# Side-chain requirements of a minibinder against a GLPGLI family protein

The surface that the binder covers is largely helical, and its exposed aliphatic and aromatic side chains lie beside lysines and arginines. It belongs to a GLPGLI family protein from Sphingobacteriaceae, which the 67-residue minibinder meets with two helices. All structures and effects on binding described here are computational judgements, not measurements.

Target sequence: MMLRFKQILITLCFLFTLQWASFAQQRNFEVIENKKIAYITKELKLTPAESQKFFPIYNQYNQEIWDLKKAKRGLNAPQNTNSFNGKRDVIAFDAKEVDVKKVYRSKFGQIIGQARASQFFQVEEDFINMLAKEYKSRPKK

Starting binder sequence: SPLSEEEKALIIYLEFAADDILPELLANAAAKGEIGGDYEEYKKNLFDDIMEFLSDIVREEMERRNQ

The predicted pose of the binder on its target:
Amino acid sequence: MMLRFKQILITLCFLFTLQWASFAQQRNFEVIENKKIAYITKELKLTPAESQKFFPIYNQYNQEIWDLKKAKRGLNAPQNTNSFNGKRDVIAFDAKEVDVKKVYRSKFGQIIGQARASQFFQVEEDFINMLAKEYKSRPKK
Amino acid sequence: SPLSEEEKALIIYLEFAADDILPELLANAAAKGEIGGDYEEYKKNLFDDIMEFLSDIVREEMERRNQ
Repeated sequence: MMLRFKQILITLCFLFTLQWASFAQQRNFEVIENKKIAYITKELKLTPAESQKFFPIYNQYNQEIWDLKKAKRGLNAPQNTNSFNGKRDVIAFDAKEVDVKKVYRSKFGQIIGQARASQFFQVEEDFINMLAKEYKSRPKK
Repeated sequence: SPLSEEEKALIIYLEFAADDILPELLANAAAKGEIGGDYEEYKKNLFDDIMEFLSDIVREEMERRNQ
């Protein structure tokens, strides 16, 4: 019986709870998101003025994408792995995701220009690739 | 013990990040012949390992902020 994931989660929750008590005003779930924000700022060469206008809209975009991903995962829960309905629902959620990206490409373009607004989506993919490279190069336990 | 809403949000966020990373790592493993048995078990174990990696990034940053 493999329980490593549950043990990892329990250990993280315990350590997380202890550290949270020490840093009541700090948000630890934002650690990776802050790395992403720094990466976006660097790759798009955002000025401070652009960043002040861009990131509030980015946060709205990020929330909408996250809500879609949560809804898509709920339709693909493990207890229904053989349903054709799951495949069709996945396509519907992918179409909604493209629609959201089109809307926010326009909104970003009004702040940072159309070229960098389009580049933003490649920068998001590049960040994921950077995390994958860090994973592959990590020291072994 | 029950998880707080913040802990649930962190876990879900890390799961999405792991899901984004997983396809490239599976492709690399397949190309290297490292998937020698049950593909779904390999995939699950790799996902769990990515989750540990991402959790370590968070833990290390929180420890840095404690200094």

Each trial makes one substitution in the binder and compares the result with the working design, meaning the best variant up to that point.

## 1. M62W

Binder M62, near the end of helix 2, rests against target N28. Replacing it with tryptophan leaves computed binding essentially unchanged, and methionine stays. The indole forms no consistent contact with the target, which suggests that its extra surface goes unused.

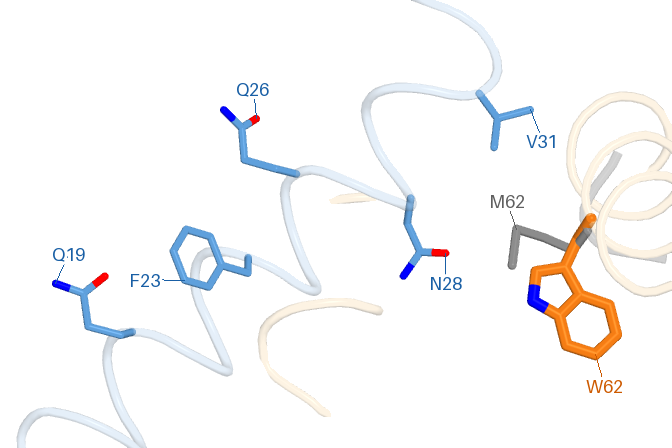
M62W, with the old side chain in gray, the new in orange, and target Q19, F23, Q26, N28 and V31 in blue. Here and below, any dashes link polar atoms that lie close in one sampled model; the text counts only contacts that most of the models share.

## 2. E15S

In helix 1, binder E15 forms a salt bridge with target R73. The serine variant outperforms the starting sequence in silico and becomes the working design. S15 holds R73 through both side-chain and backbone hydrogen bonds, so a short polar residue may let the arginine settle closer to the helix. Elsewhere, binder L10 gains contact with target N28, and binder I57 replaces L54 against target I32.

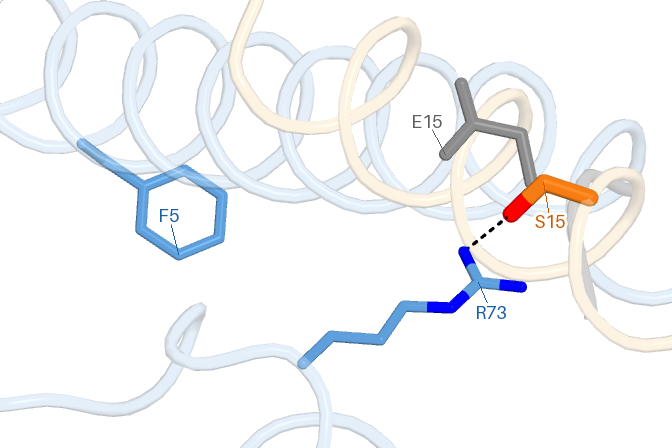
E15S, shown with target F5 and R73.

## 3. F16W

Binder F16, in helix 1, lies among target W66, K69, K70 and R73. Tryptophan here is predicted to destabilize the complex severely and is not retained. The variant cannot be placed reliably on the target, so its contacts are unknown. Plausibly, the larger indole does not fit the space that accommodates a phenyl ring.

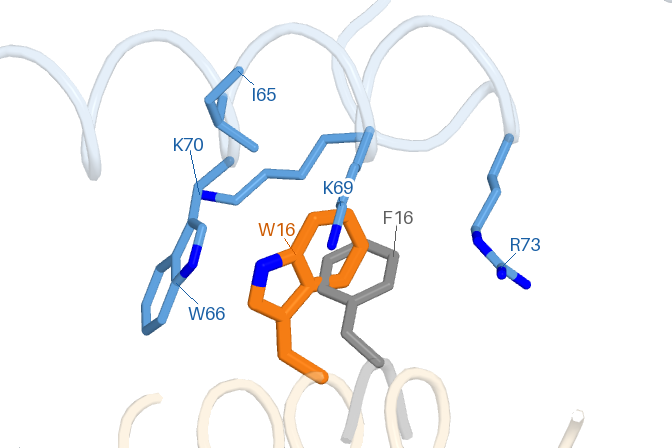
F16W, shown with target I65, W66, K69, K70 and R73.

## 4. N28D

Binder N28, late in helix 1, only grazes target K136. With aspartate in its place, computed binding goes up, and N28D is carried forward. D28 is likewise in marginal contact with K136, so the contacts do not explain the gain, although longer-range attraction between carboxylate and lysine could contribute.

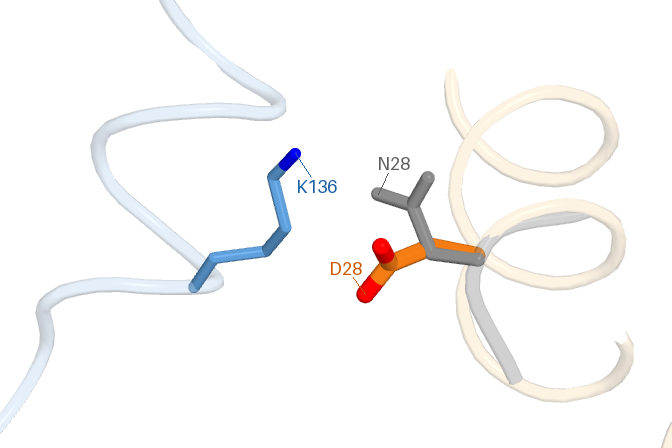
N28D beside target K136, with the old binder superimposed on the new pose.

## 5. F53L

From helix 2, binder F53 lies against target E134, Y135 and R138. The leucine variant underperforms by a wide margin in silico, so phenylalanine remains. L53 still reaches Y135 and R138 but not E134, while binder E60 gains a salt bridge to R138. A branched aliphatic group probably cannot reproduce the packing of a flat aromatic ring here.

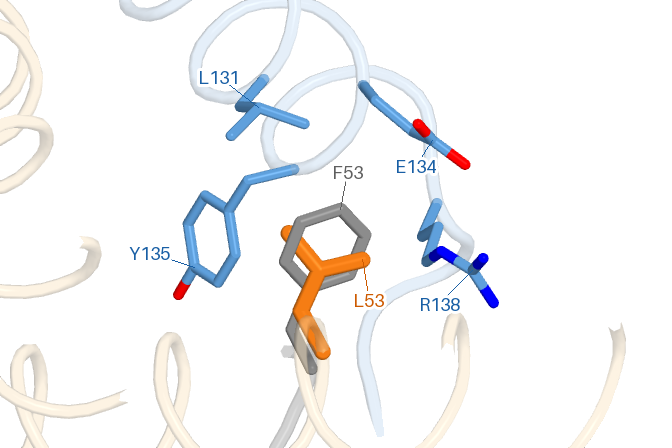
F53L, shown with target L131, E134, Y135 and R138.

## 6. E6Q

Binder E6, early in helix 1, has no persistent partner on the target. Glutamine is predicted to be neutral for binding and is not adopted. Q6 only brushes target F16, Q25 and Q26, apparently too lightly to matter.

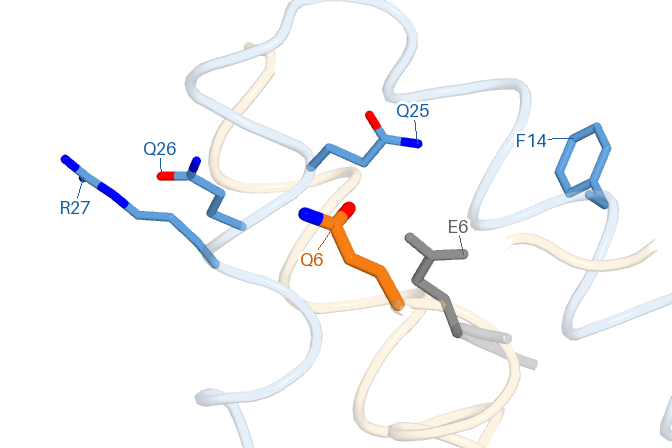
E6Q, shown with target F14, Q25, Q26 and R27.

## 7. L10F

In the working design, L10 of binder helix 1 contacts target N28. Phenylalanine is predicted to stabilize the complex, and the substitution is kept. F10 touches both N28 and F29 of the target, suggesting that the larger ring covers this partly aromatic patch more fully. Binder M62 also gains contact with target R27, while binder I57 leaves target I32.

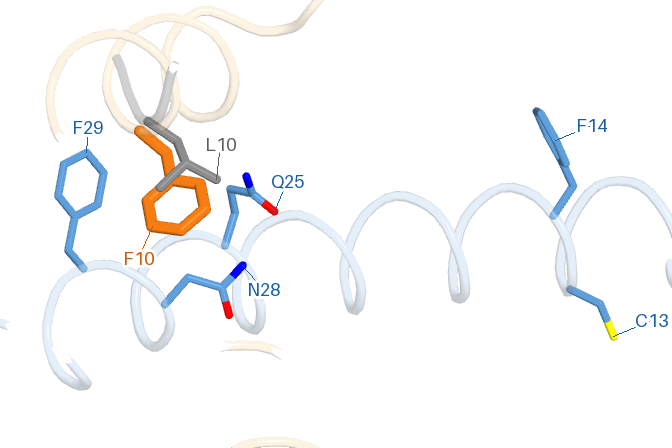
L10F, shown with target C13, F14, Q25, N28 and F29.

## 8. M62R

Binder M62 now leans on target R27. When it becomes arginine, computed binding goes down, and methionine is retained. R62 makes only glancing contact with target R27, N28 and V31, and binder F53 loses target R138. Since tryptophan is tolerated in trial 1, positive charge near R27 is a likelier cause than bulk.

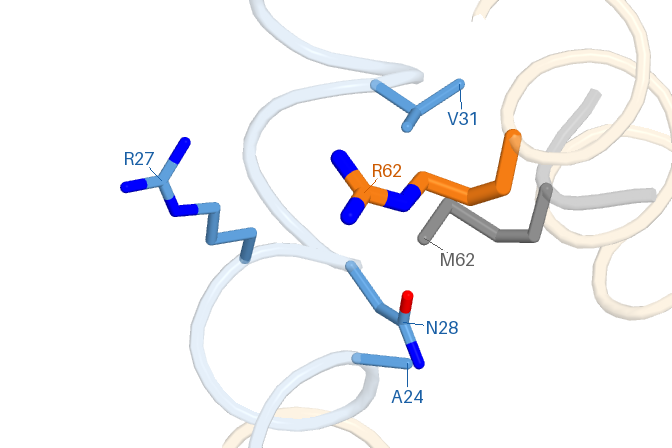
M62R, shown with target A24, R27, N28 and V31.

## 9. V58S

V58, in binder helix 2, sits against target N28, V31 and I32. Serine is predicted to impair binding and is set aside. S58 scarcely reaches those residues, although binder I57 and M62 pick up contacts with target I32 and N28, respectively. A small hydroxyl side chain is probably poor cover for this largely nonpolar patch.

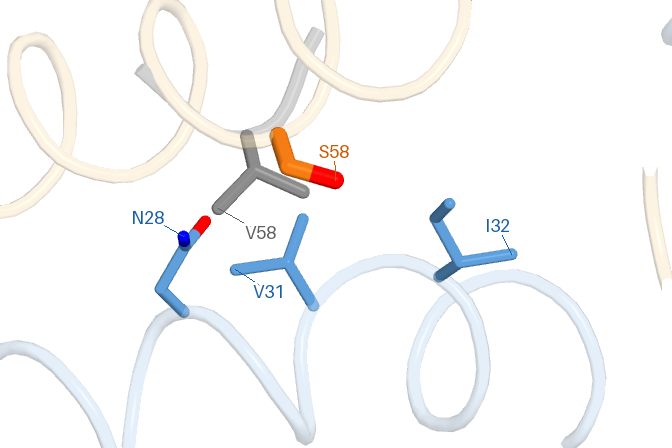
V58S, shown with target N28, V31 and I32.

## 10. E24V

Binder E24, in helix 1, skims target N129, A132 and K136. Valine is predicted to improve binding and enters the working design. V24 sits against A132, whose methyl group likely suits a compact hydrophobic neighbour better than a carboxylate.

Binder D28 now forms a salt bridge with target K136, which may also help. The predicted gain comes even though binder K32 approaches that same lysine and binder D49 loses its hydrogen bond to target Y135.

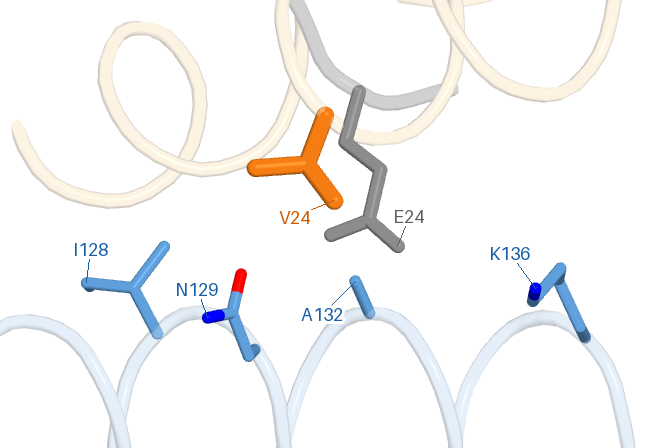
E24V, shown with target I128, N129, A132 and K136.

## 11. L25F

The adjacent binder residue, L25, nestles against target A132, Y135 and K136. With phenylalanine, computed binding falls sharply, so leucine stays. F25 has the same partners, and binder D49 even gains a hydrogen bond to target Y135 and a salt bridge to target R138. These contacts do not account for the loss, though the rigid ring may fit less well than leucine.

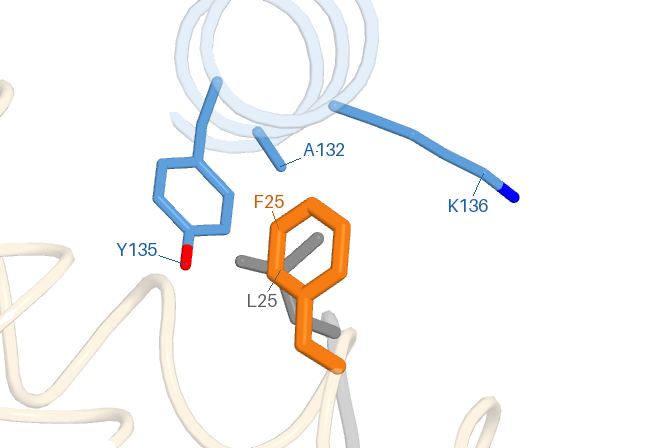
L25F, shown with target A132, Y135 and K136.

## 12. F16Q

Glutamine replaces binder F16, whose ring contacts target W66, K69, K70 and R73. The variant underperforms in silico and is dropped. Q16 keeps W66 and R73 but loses the lysines, and a hydrogen bond from binder S15 to R73 disappears. Together with F16W, this suggests a site that needs a nonpolar group of limited size against the target's indole and the aliphatic stems of its basic residues.

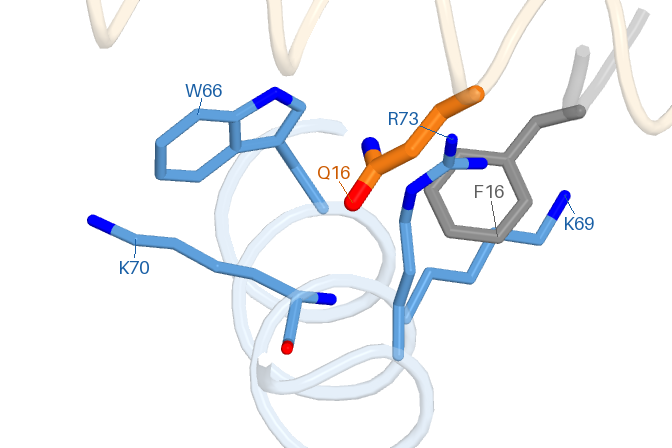
F16Q, shown with target W66, K69, K70 and R73.

## 13. D56K

Binder D56, in helix 2, makes no sustained contact with the target. Reversing its charge with lysine has no appreciable effect on computed binding, and aspartate remains. K56 also finds no regular partner, as expected for a position outside the interface.

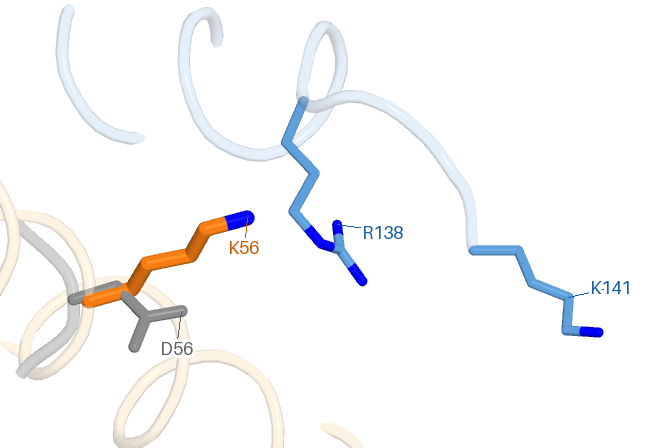
D56K, shown with target R138 and K141.

## 14. F53A

Alanine removes the ring of binder F53, which now contacts target E134 and Y135. The substitution is predicted to destabilize the complex and is not kept. A53 touches only Y135. Binder I57 and E60 engage target R138, while binder L54 and M62 lose target I32 and R27, respectively. Loss of the ring is again the likely cause, but the penalty is milder than leucine's in an earlier background, so volume alone seems not to explain it.

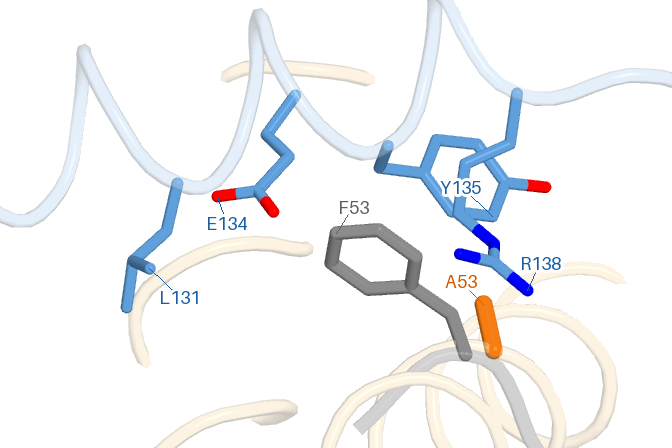
F53A, shown with target L131, E134, Y135 and R138.

## 15. E6S

In the current working design, binder E6 touches target Q25. The serine variant performs about equally in silico, and glutamate stays. S6 gives up that contact and lies just within reach of target F29. As with E6Q, the result suggests that this position contributes little.

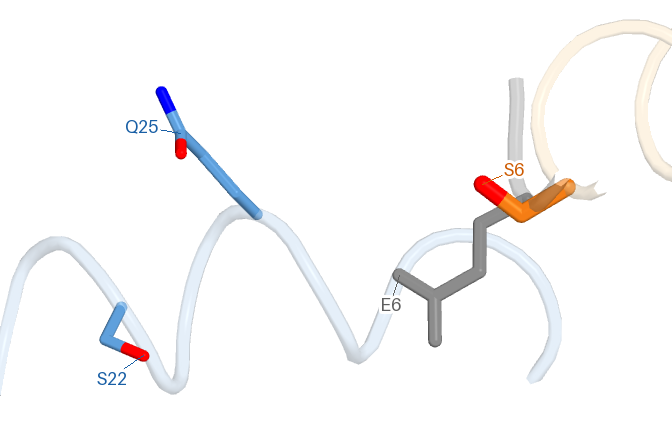
E6S, shown with target S22 and Q25.

## 16. I12L

Binder I12, in helix 1, abuts target W66. Its isomer leucine is predicted neither to improve nor to impair binding, so isoleucine is retained. L12 keeps W66 and also reaches target K70 and L75. Either aliphatic shape seems adequate beside the indole, and the added contacts bring no evident benefit.

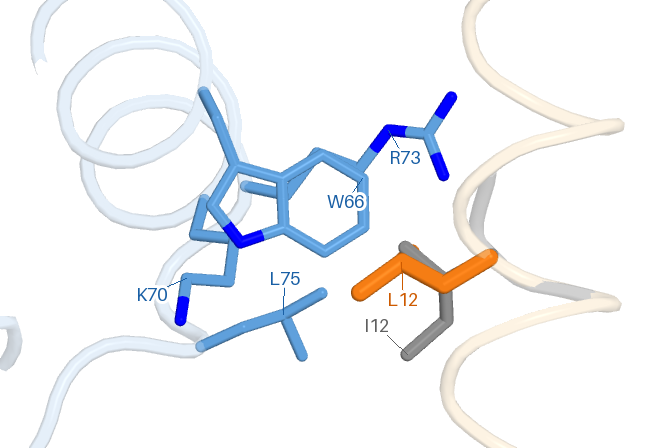
I12L, shown with target W66, K70, R73 and L75.

## 17. L46F

Binder L46, in helix 2, lies against target Y135. Computed binding holds level with phenylalanine, and the working design is unchanged. F46 contacts the same tyrosine, while binder E60 gains a salt bridge to target R138 and binder K32 moves away from target K136. There appears to be room here for either hydrophobic side chain.

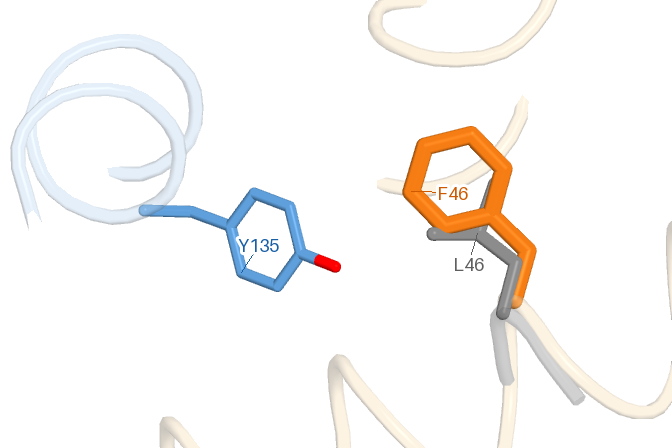
L46F, shown with target Y135.

## The resulting design and what the target favors

The best design overall is L10F/E15S/E24V/N28D, which far outperforms the starting binder in silico and has a confidently predicted interface.

Final binder sequence: SPLSEEEKAFIIYLSFAADDILPVLLADAAAKGEIGGDYEEYKKNLFDDIMEFLSDIVREEMERRNQ

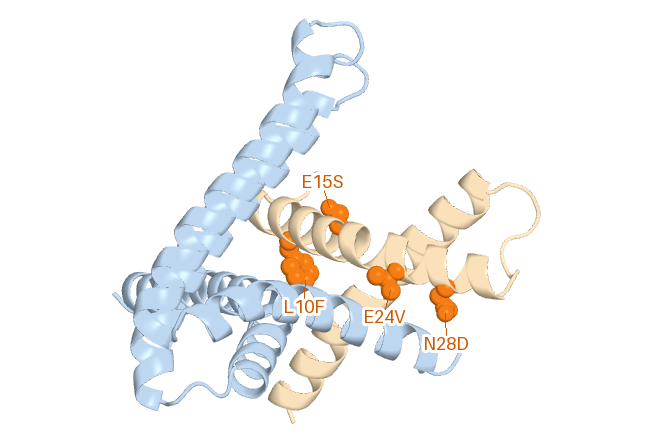
The final complex, with the target in pale blue, the binder in pale orange, and the side chains of L10F/E15S/E24V/N28D as orange spheres.

The predictions favor closely fitted hydrophobic side chains at binder positions 16, 25, 53 and 58, which appear to carry the interface. Position 16 calls for phenylalanine beside target W66, and position 25 for leucine against target A132, Y135 and K136. Position 53 calls for phenylalanine over target E134 and Y135, and position 58 for valine against target V31 and I32. Phenylalanine at 10 and valine at 24 extend this nonpolar cover to target F29 and A132.

Around these anchors, the predictions favor polar partners for the target's basic residues: serine at binder position 15 for R73, and aspartate at 28 for K136. Binder Y13, D19, D20 and I21 also contact the target, but their importance is untested. Binder positions 6, 12, 46 and 56 tolerate the substitutions tried.

The predictions argue against enlarging binder F16 to tryptophan or L25 to phenylalanine, removing the ring at 53, placing polar side chains at 16 or 58, and putting arginine at 62 beside target R27.